Designing a nanobody against a Rieske protein

The target was a Rieske (2Fe-2S) protein from a Planctomycetota bacterium.

Target sequence: MSSELQPDTESGTRWTPLVPLADLPTDGEGRTVELNGFRLAVFHLDGEVRVVDDECPHAGASLGAGICVSGEVTCPWHGWHFRLSDGENTDGLPERVAVYAARVSAEGIVEAVLG

Starting nanobody, numbered sequentially along the chain: QVQLVESGGGLVQAGGTLKLSCAASGSISDLNIMAWYRQAPGKQRELVASISITGRQLYADSVKGRFTISKDNAENTLYLRMNSLKPEDTAVYYCKALRVLNGEPYYYWGQGTQVTVSS

Here is the predicted structure of the unmutated complex.
Amino acid sequence: MSSELQPDTESGTRWTPLVPLADLPTDGEGRTVELNGFRLAVFHLDGEVRVVDDECPHAGASLGAGICVSGEVTCPWHGWHFRLSDGENTDGLPERVAVYAARVSAEGIVEAVLG
Amino acid sequence: QVQLVESGGGLVQAGGTLKLSCAASGSISDLNIMAWYRQAPGKQRELVASISITGRQLYADSVKGRFTISKDNAENTLYLRMNSLKPEDTAVYYCKALRVLNGEPYYYWGQGTQVTVSS
């Protein structure tokens, strides 16, 4: 029997539940979440949640295994840096990561718009 | 297996300077990320600064402009130079290293060194 959460559709927007907020580190580490063909990196830092693609565009490393300092994640393999608010590479390179709208539901679940 | 040992902590007056060292048991040149964390009594541990394998440095907003992270690959040592210290910088400071093997992250922590800043 599946325990998978169902998307919440509010005002035509589809919010997909990802992970309980309580399960996220708050010290700059992230969490990788896989569902529905997405691999996502989820961060909770400075009272904000951020959801981005987990796959670093350089060599496919997991950004959820990296660390975040002051809103920037460091990719664990080759040390590329991305700003989590907009996905921009902060090393001056053109590659980006996708950023997903994210929120915390009333039940304490991190949700994102994936579609 | 990487062992990390911090040193250089102590008691210092506000406005003062300390330099922390984190000696590694082996080469740090292939460690993917190294970082300093701190934990004050009753608070969650927080990231202070990081340095990536390429040498790019990042700082928490609370220490930016006052602290400098650096490493010396020849001496296998990570440093944190702390200037303009404030009482709110009082904490145990921890060295951390991240090493990725076969796509898997491995984390190594030091034992911590106490920094106490008096007013």

Everything said here about structure and binding comes from computational prediction, not measurement.

The first candidate placed proline at Arg56 in CDR2 and serine at Leu98 in CDR3. Arg56 had formed salt bridges with the target's Glu72 and Asp91 and hydrogen bonds with His81 and Thr90, while Leu98 rested on Pro76. Computed binding fell sharply, and no reliable complex emerged. Losing the arginine's network was a likely cause, though the two substitutions were not separated.

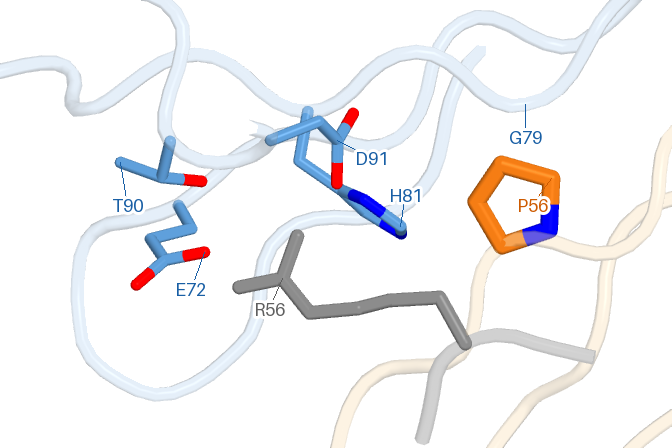
Proline replacing Arg56 near Glu72, His81, Thr90 and Asp91, with the old side chain gray, the new one orange and target residues blue. In every panel, a dashed line is a polar contact in that particular model; the text follows the consensus of the predictions, so the two can differ.

Next came methionine in place of Tyr107, a CDR3 residue hydrogen-bonded to the backbone of the target's Ala65. Predicted binding held steady, and the starting design remained the current lead. Methionine lost the bond and only grazed the target's Glu29, suggesting that the bond contributed little.

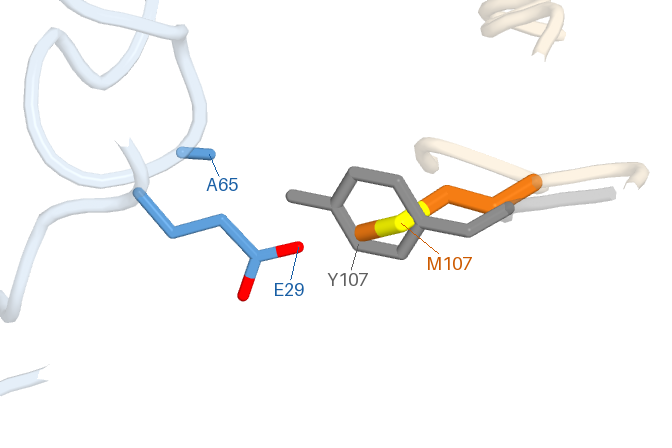
Methionine replacing Tyr107, with the target's Glu29 and Ala65.

Glutamine then replaced CDR2's Leu58, which lay against the target's Val69, Glu72 and His81. This was predicted to weaken binding greatly. Glutamine still touched Val69 and even added hydrogen bonds to Glu72 and Thr74. A polar group must shed water to enter an interface, and the new bonds probably failed to repay that cost or replace leucine's nonpolar fit.

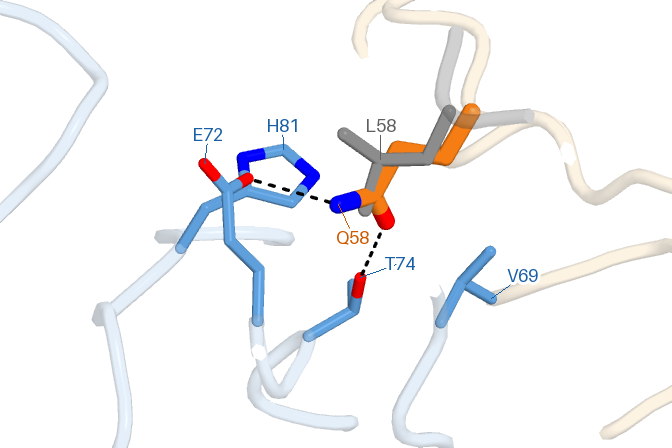
Glutamine replacing Leu58, with the target's Val69, Glu72, Thr74 and His81.

Another candidate combined histidine in place of Tyr59 with asparagine in place of Leu98. Tyr59, in CDR2, had brushed the target's Val69 and Ser70, and Leu98 had met Pro76. Computed binding was essentially unchanged, and neither was kept. Histidine made the same faint contacts, while asparagine hardly reached Pro76, so Leu98's contact there seemed dispensable.

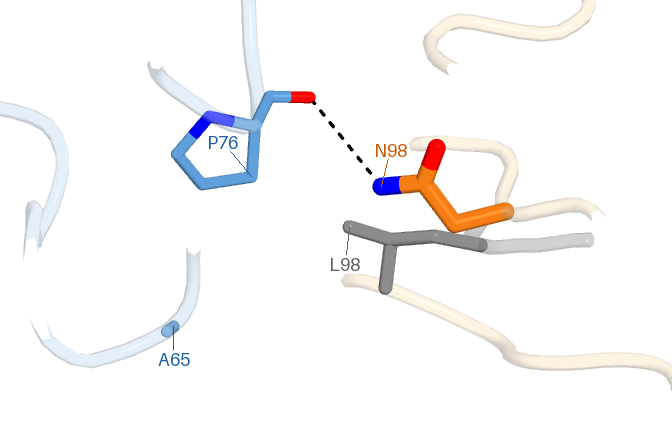
Asparagine replacing Leu98, with the target's Ala65 and Pro76.

Two CDR2 substitutions followed: glutamine for Ser50, which skimmed the target's Val69, and histidine for the salt-bridging Arg56. Predicted binding dropped steeply. Gln50 gained contacts with the target's Ile67, Val69 and Thr74, but His56 retained only a contact with His81. Shorter and mostly uncharged, histidine was probably a poor partner for the two acidic residues, although Gln50 may have shared the blame.

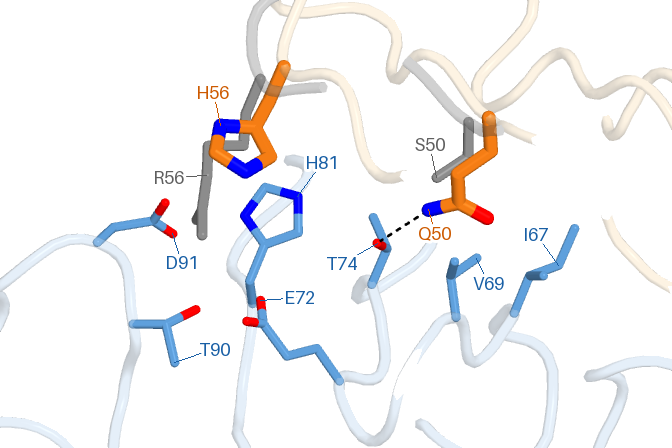
Histidine replacing Arg56 and glutamine replacing Ser50, with the target's Ile67, Val69, Glu72, His81 and Asp91.

The next candidate had tyrosine in place of Asn32 and proline in place of Ser52. Asn32, in CDR1, had hydrogen-bonded to the target backbone at Pro76 and Trp77; Ser52, in CDR2, lightly touched Thr74, Gly79 and His81. The pair was predicted to weaken binding severely. Tyrosine leaned on Pro76 and Trp77 without those bonds, proline met Thr74 and Gly79, and the binder's Arg56 lost its bond to His81. Added surface contact apparently could not compensate for the lost hydrogen bonds.

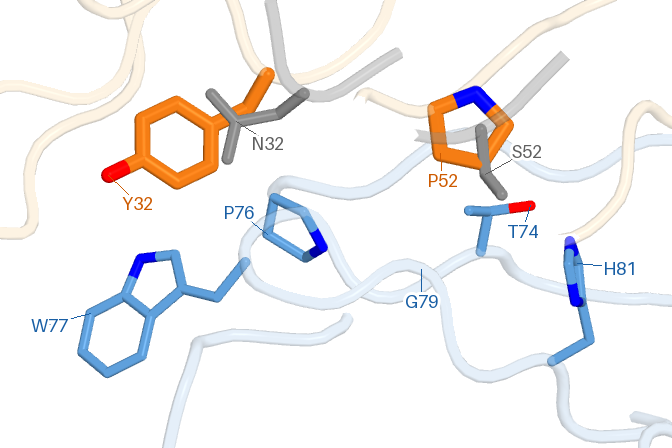
Tyrosine replacing Asn32 and proline replacing Ser52, with the target's Thr74, Pro76, Trp77, Gly79 and His81.

Lysine in place of Arg56 was then paired with phenylalanine in place of Leu58, altering two residues that both contacted the target's Glu72 and His81. Computed binding went far down, with no dependable pose. Lysine keeps the charge but lacks arginine's broad, multiply bonding tip, and phenylalanine is bulkier than leucine. Either could have spoiled the fit.

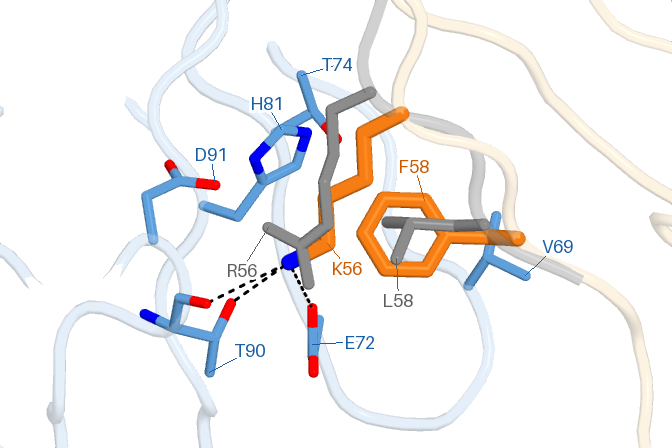
Lysine replacing Arg56 and phenylalanine replacing Leu58, with the target's Val69, Glu72, His81 and Asp91.

Tryptophan was tried alone in place of Tyr59, at the fringe of the target's Val69 and Ser70. Predicted binding went down. The larger ring touched those residues just as faintly, so the contacts did not explain the loss.

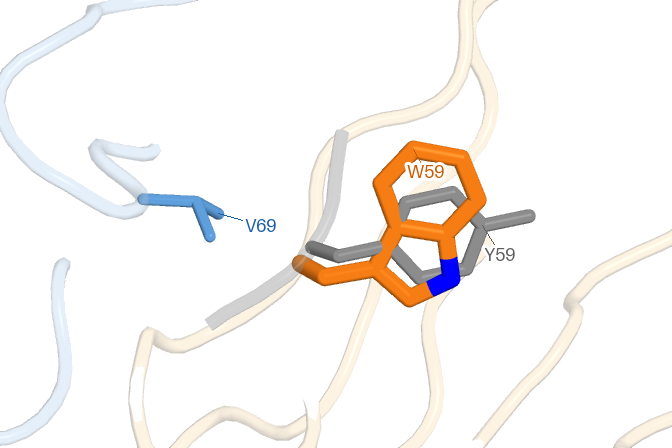
Tryptophan replacing Tyr59, with the target's Val69.

In CDR3, phenylalanine replaced Gly103, which grazed the target's Trp77, and lysine replaced Pro105, which sat against Ala65. Together they were predicted to weaken binding. Phe103 settled against Trp77 and Lys105 still met Ala65, but the binder's Leu98 left Pro76 and its Tyr107 lost the bond to Ala65. The larger side chains may have shifted the loop.

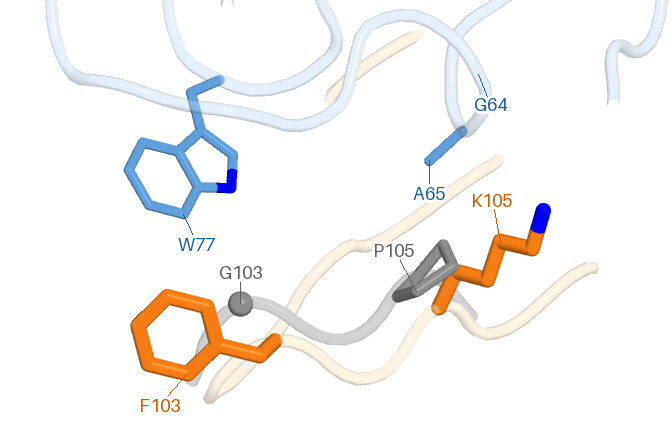
Phenylalanine replacing Gly103 and lysine replacing Pro105, with the target's Gly64, Ala65 and Trp77.

A further candidate put aspartate in place of Ser52, loosely touching the target's Thr74, Gly79 and His81, and glutamine in place of CDR3's Arg99, which had no lasting target contact. Computed binding went up, and this became the current lead. Asp52 nestled against Thr74 and hydrogen-bonded to His81, while the binder's Thr54 gained contact with Gly79. Gln99 stayed clear of the target, making aspartate the likelier contributor.

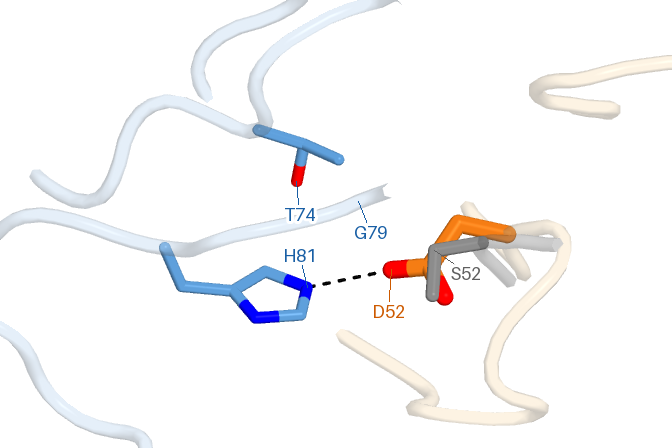
Aspartate replacing Ser52, with the target's Thr74, Gly79 and His81.

Serine was then restored in place of Asp52, the partner of the target's Thr74 and His81, with Gln99 retained. The reversal was predicted to weaken binding, so Asp52 stayed. The bond to His81 vanished, as did binder Thr54's contact with Gly79. This isolated a benefit from aspartate, plausibly because its carboxylate reached a histidine that serine could only brush.

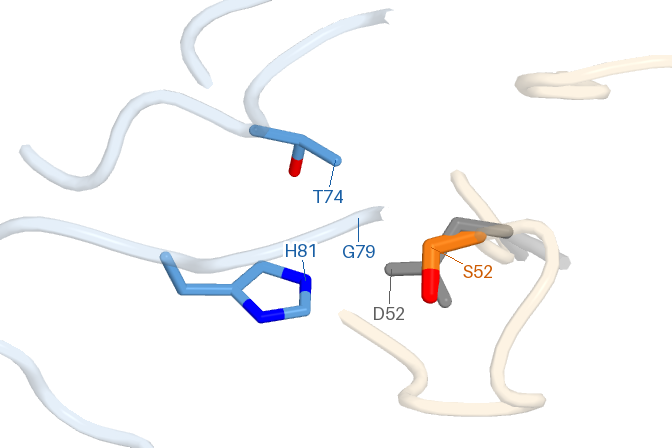
Serine replacing Asp52, with the target's Thr74, Gly79 and His81.

Asparagine in place of Asp52 came next, with arginine in place of Thr54; the old residues had contacted the target's Thr74 and His81, and Gly79, respectively. Computed binding fell heavily. Asn52 bonded to the Gly79 backbone instead of His81. Arg54 gained backbone bonds and a salt bridge to the target's Asp91, but the binder's Ile53 lost His78 and its Arg56 lost a bond to Thr90. The new interactions seemingly came at the expense of better ones.

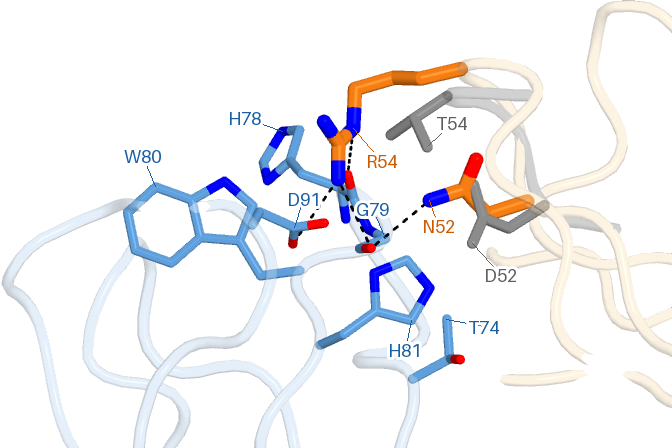
Asparagine replacing Asp52 and arginine replacing Thr54, with the target's His78, Gly79, His81 and Asp91.

Another pairing joined asparagine in place of the His81-bonded Asp52 with tryptophan in place of the peripheral Tyr59. It was predicted to weaken binding substantially. Asn52 again turned to the target's Gly79, and the binder's Ile53 and Thr54 lost their contacts. Trp59 alone had cost less in the starting design, suggesting that position 52 needed aspartate's charge as well as its shape.

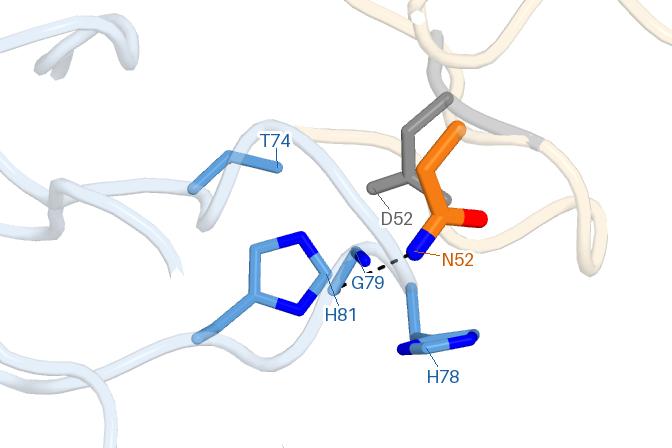
Asparagine replacing Asp52, with the target's Thr74, His78, Gly79 and His81.

Valine then took the place of Pro105, the CDR3 residue against the target's Ala65. This was predicted to strengthen binding, and the candidate became the current lead. Valine kept Ala65 and also reached Pro76. A compact, branched hydrocarbon probably suited this small nonpolar patch better than proline's ring or the long, charged lysine tried earlier.

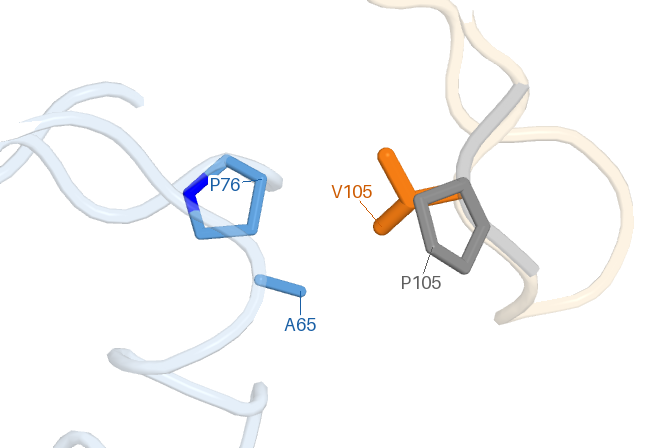
Valine replacing Pro105, with the target's Ala65 and Pro76.

Threonine replaced Ser50, which lightly touched the target's Ile67 and Val69, while histidine replaced Leu58, which rested on Val69 and Glu72. Computed binding went down markedly. Thr50 pressed against Ile67, and His58 kept leucine's partners and added a hydrogen bond to Glu72. As with glutamine, polarity at 58 may have been costly, though threonine's share was unknown.

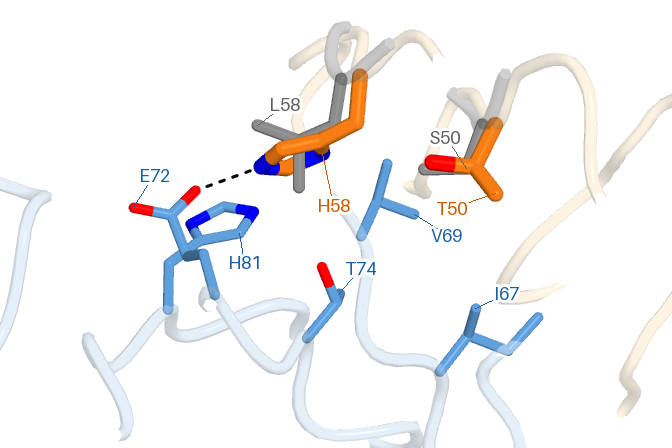
Histidine replacing Leu58 and threonine replacing Ser50, with the target's Ile67, Val69 and Glu72.

Tryptophan in place of Asn32 was combined with valine in place of Leu58. The old residues had bonded to the target's Pro76 and Trp77 backbone and covered Val69 and Glu72, respectively. A large loss of binding was predicted, and no trustworthy pose was found. Tryptophan may have been too bulky to mimic asparagine's bonds, or valine too short to fill leucine's space.

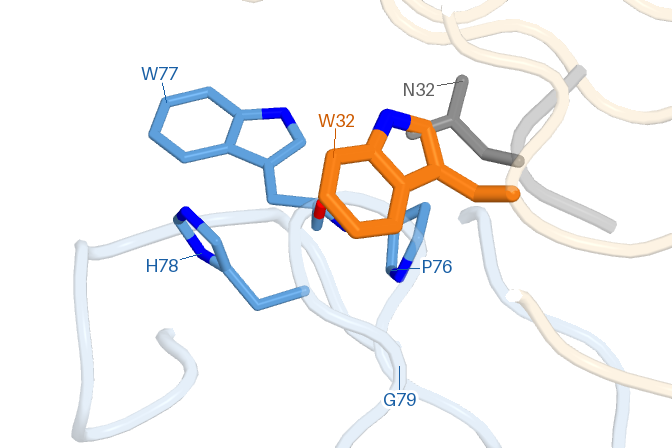
Tryptophan replacing Asn32, with the target's Pro76, Trp77, His78 and Gly79.

Glutamate was next placed at Asn102, a CDR3 position without persistent target contact. Computed binding hardly moved, and the current lead stood. Glutamate also stayed away from the target, presumably leaving its charge in water.

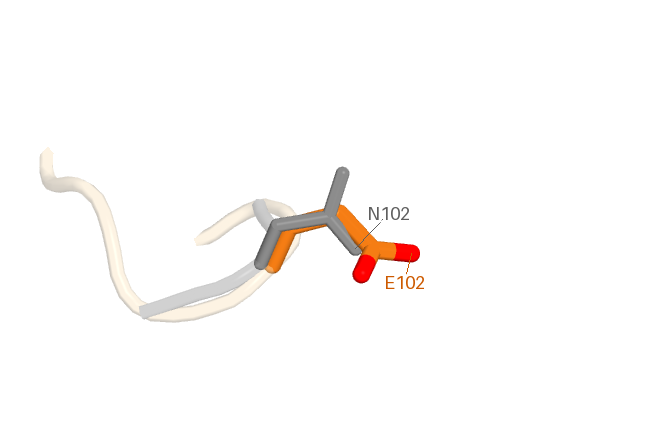
Glutamate replacing Asn102, with no target residue close enough to draw.

Valine in place of CDR1's Ile28 was tried with glutamate in place of CDR2's Gln57; neither old residue steadily touched the target. Predicted binding went up, and both were kept. The new residues made no steady contact either, but the binder's Ile33 gained the target's Pro76, Leu98 gained Gly66, and the Gly103 backbone bonded to Trp77. The effect was probably indirect and could not be assigned to either substitution.

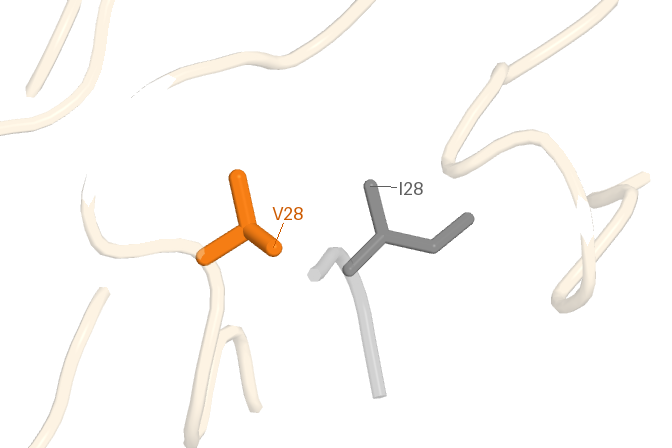
Valine replacing Ile28, with the old binder laid onto the new pose and no target residue close enough to draw.

That candidate was the best overall, carrying Val28, Asp52, Glu57, Gln99 and Val105. It was predicted to bind far more strongly than the starting design, with a confidently modelled interface.

Final nanobody: QVQLVESGGGLVQAGGTLKLSCAASGSVSDLNIMAWYRQAPGKQRELVASIDITGRELYADSVKGRFTISKDNAENTLYLRMNSLKPEDTAVYYCKALQVLNGEVYYYWGQGTQVTVSS

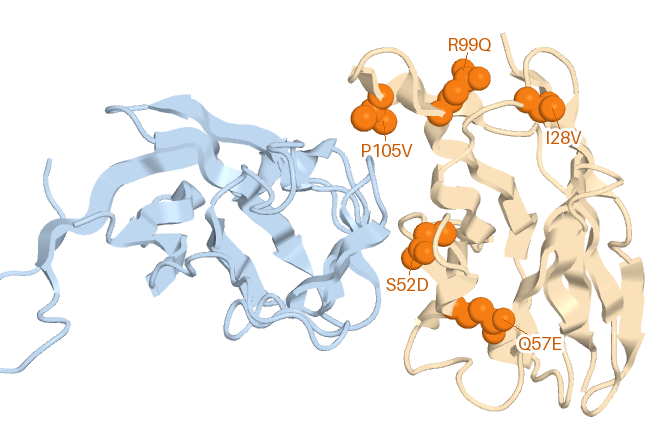
The final complex, with the target pale blue, the binder pale orange and side chains that differ from the start as orange spheres.

For this target, the predictions favored a precisely arranged CDR2: arginine at 56 bridging the target's Glu72 and Asp91, aspartate at 52 bonding to His81, and leucine at 58 against Val69 and Glu72. Along the target's Pro76 and Trp77 loop, they favored a small hydrogen-bonding asparagine at binder position 32 and a compact nonpolar valine at 105, reaching from Ala65 to Pro76. The binder's Ile33, Leu47 and Val100 supplied further nonpolar contact, and Lys96 paired with the target's Glu29, though these were never varied.

The predictions argued against polar residues at 58, tryptophan at 59 and giving up the aspartate at 52. Candidates that replaced Arg56 or put an aromatic ring at 32 also fared poorly, always alongside another substitution. Extra hydrogen bonds alone did not ensure stronger computed binding, particularly when established contacts were lost in exchange.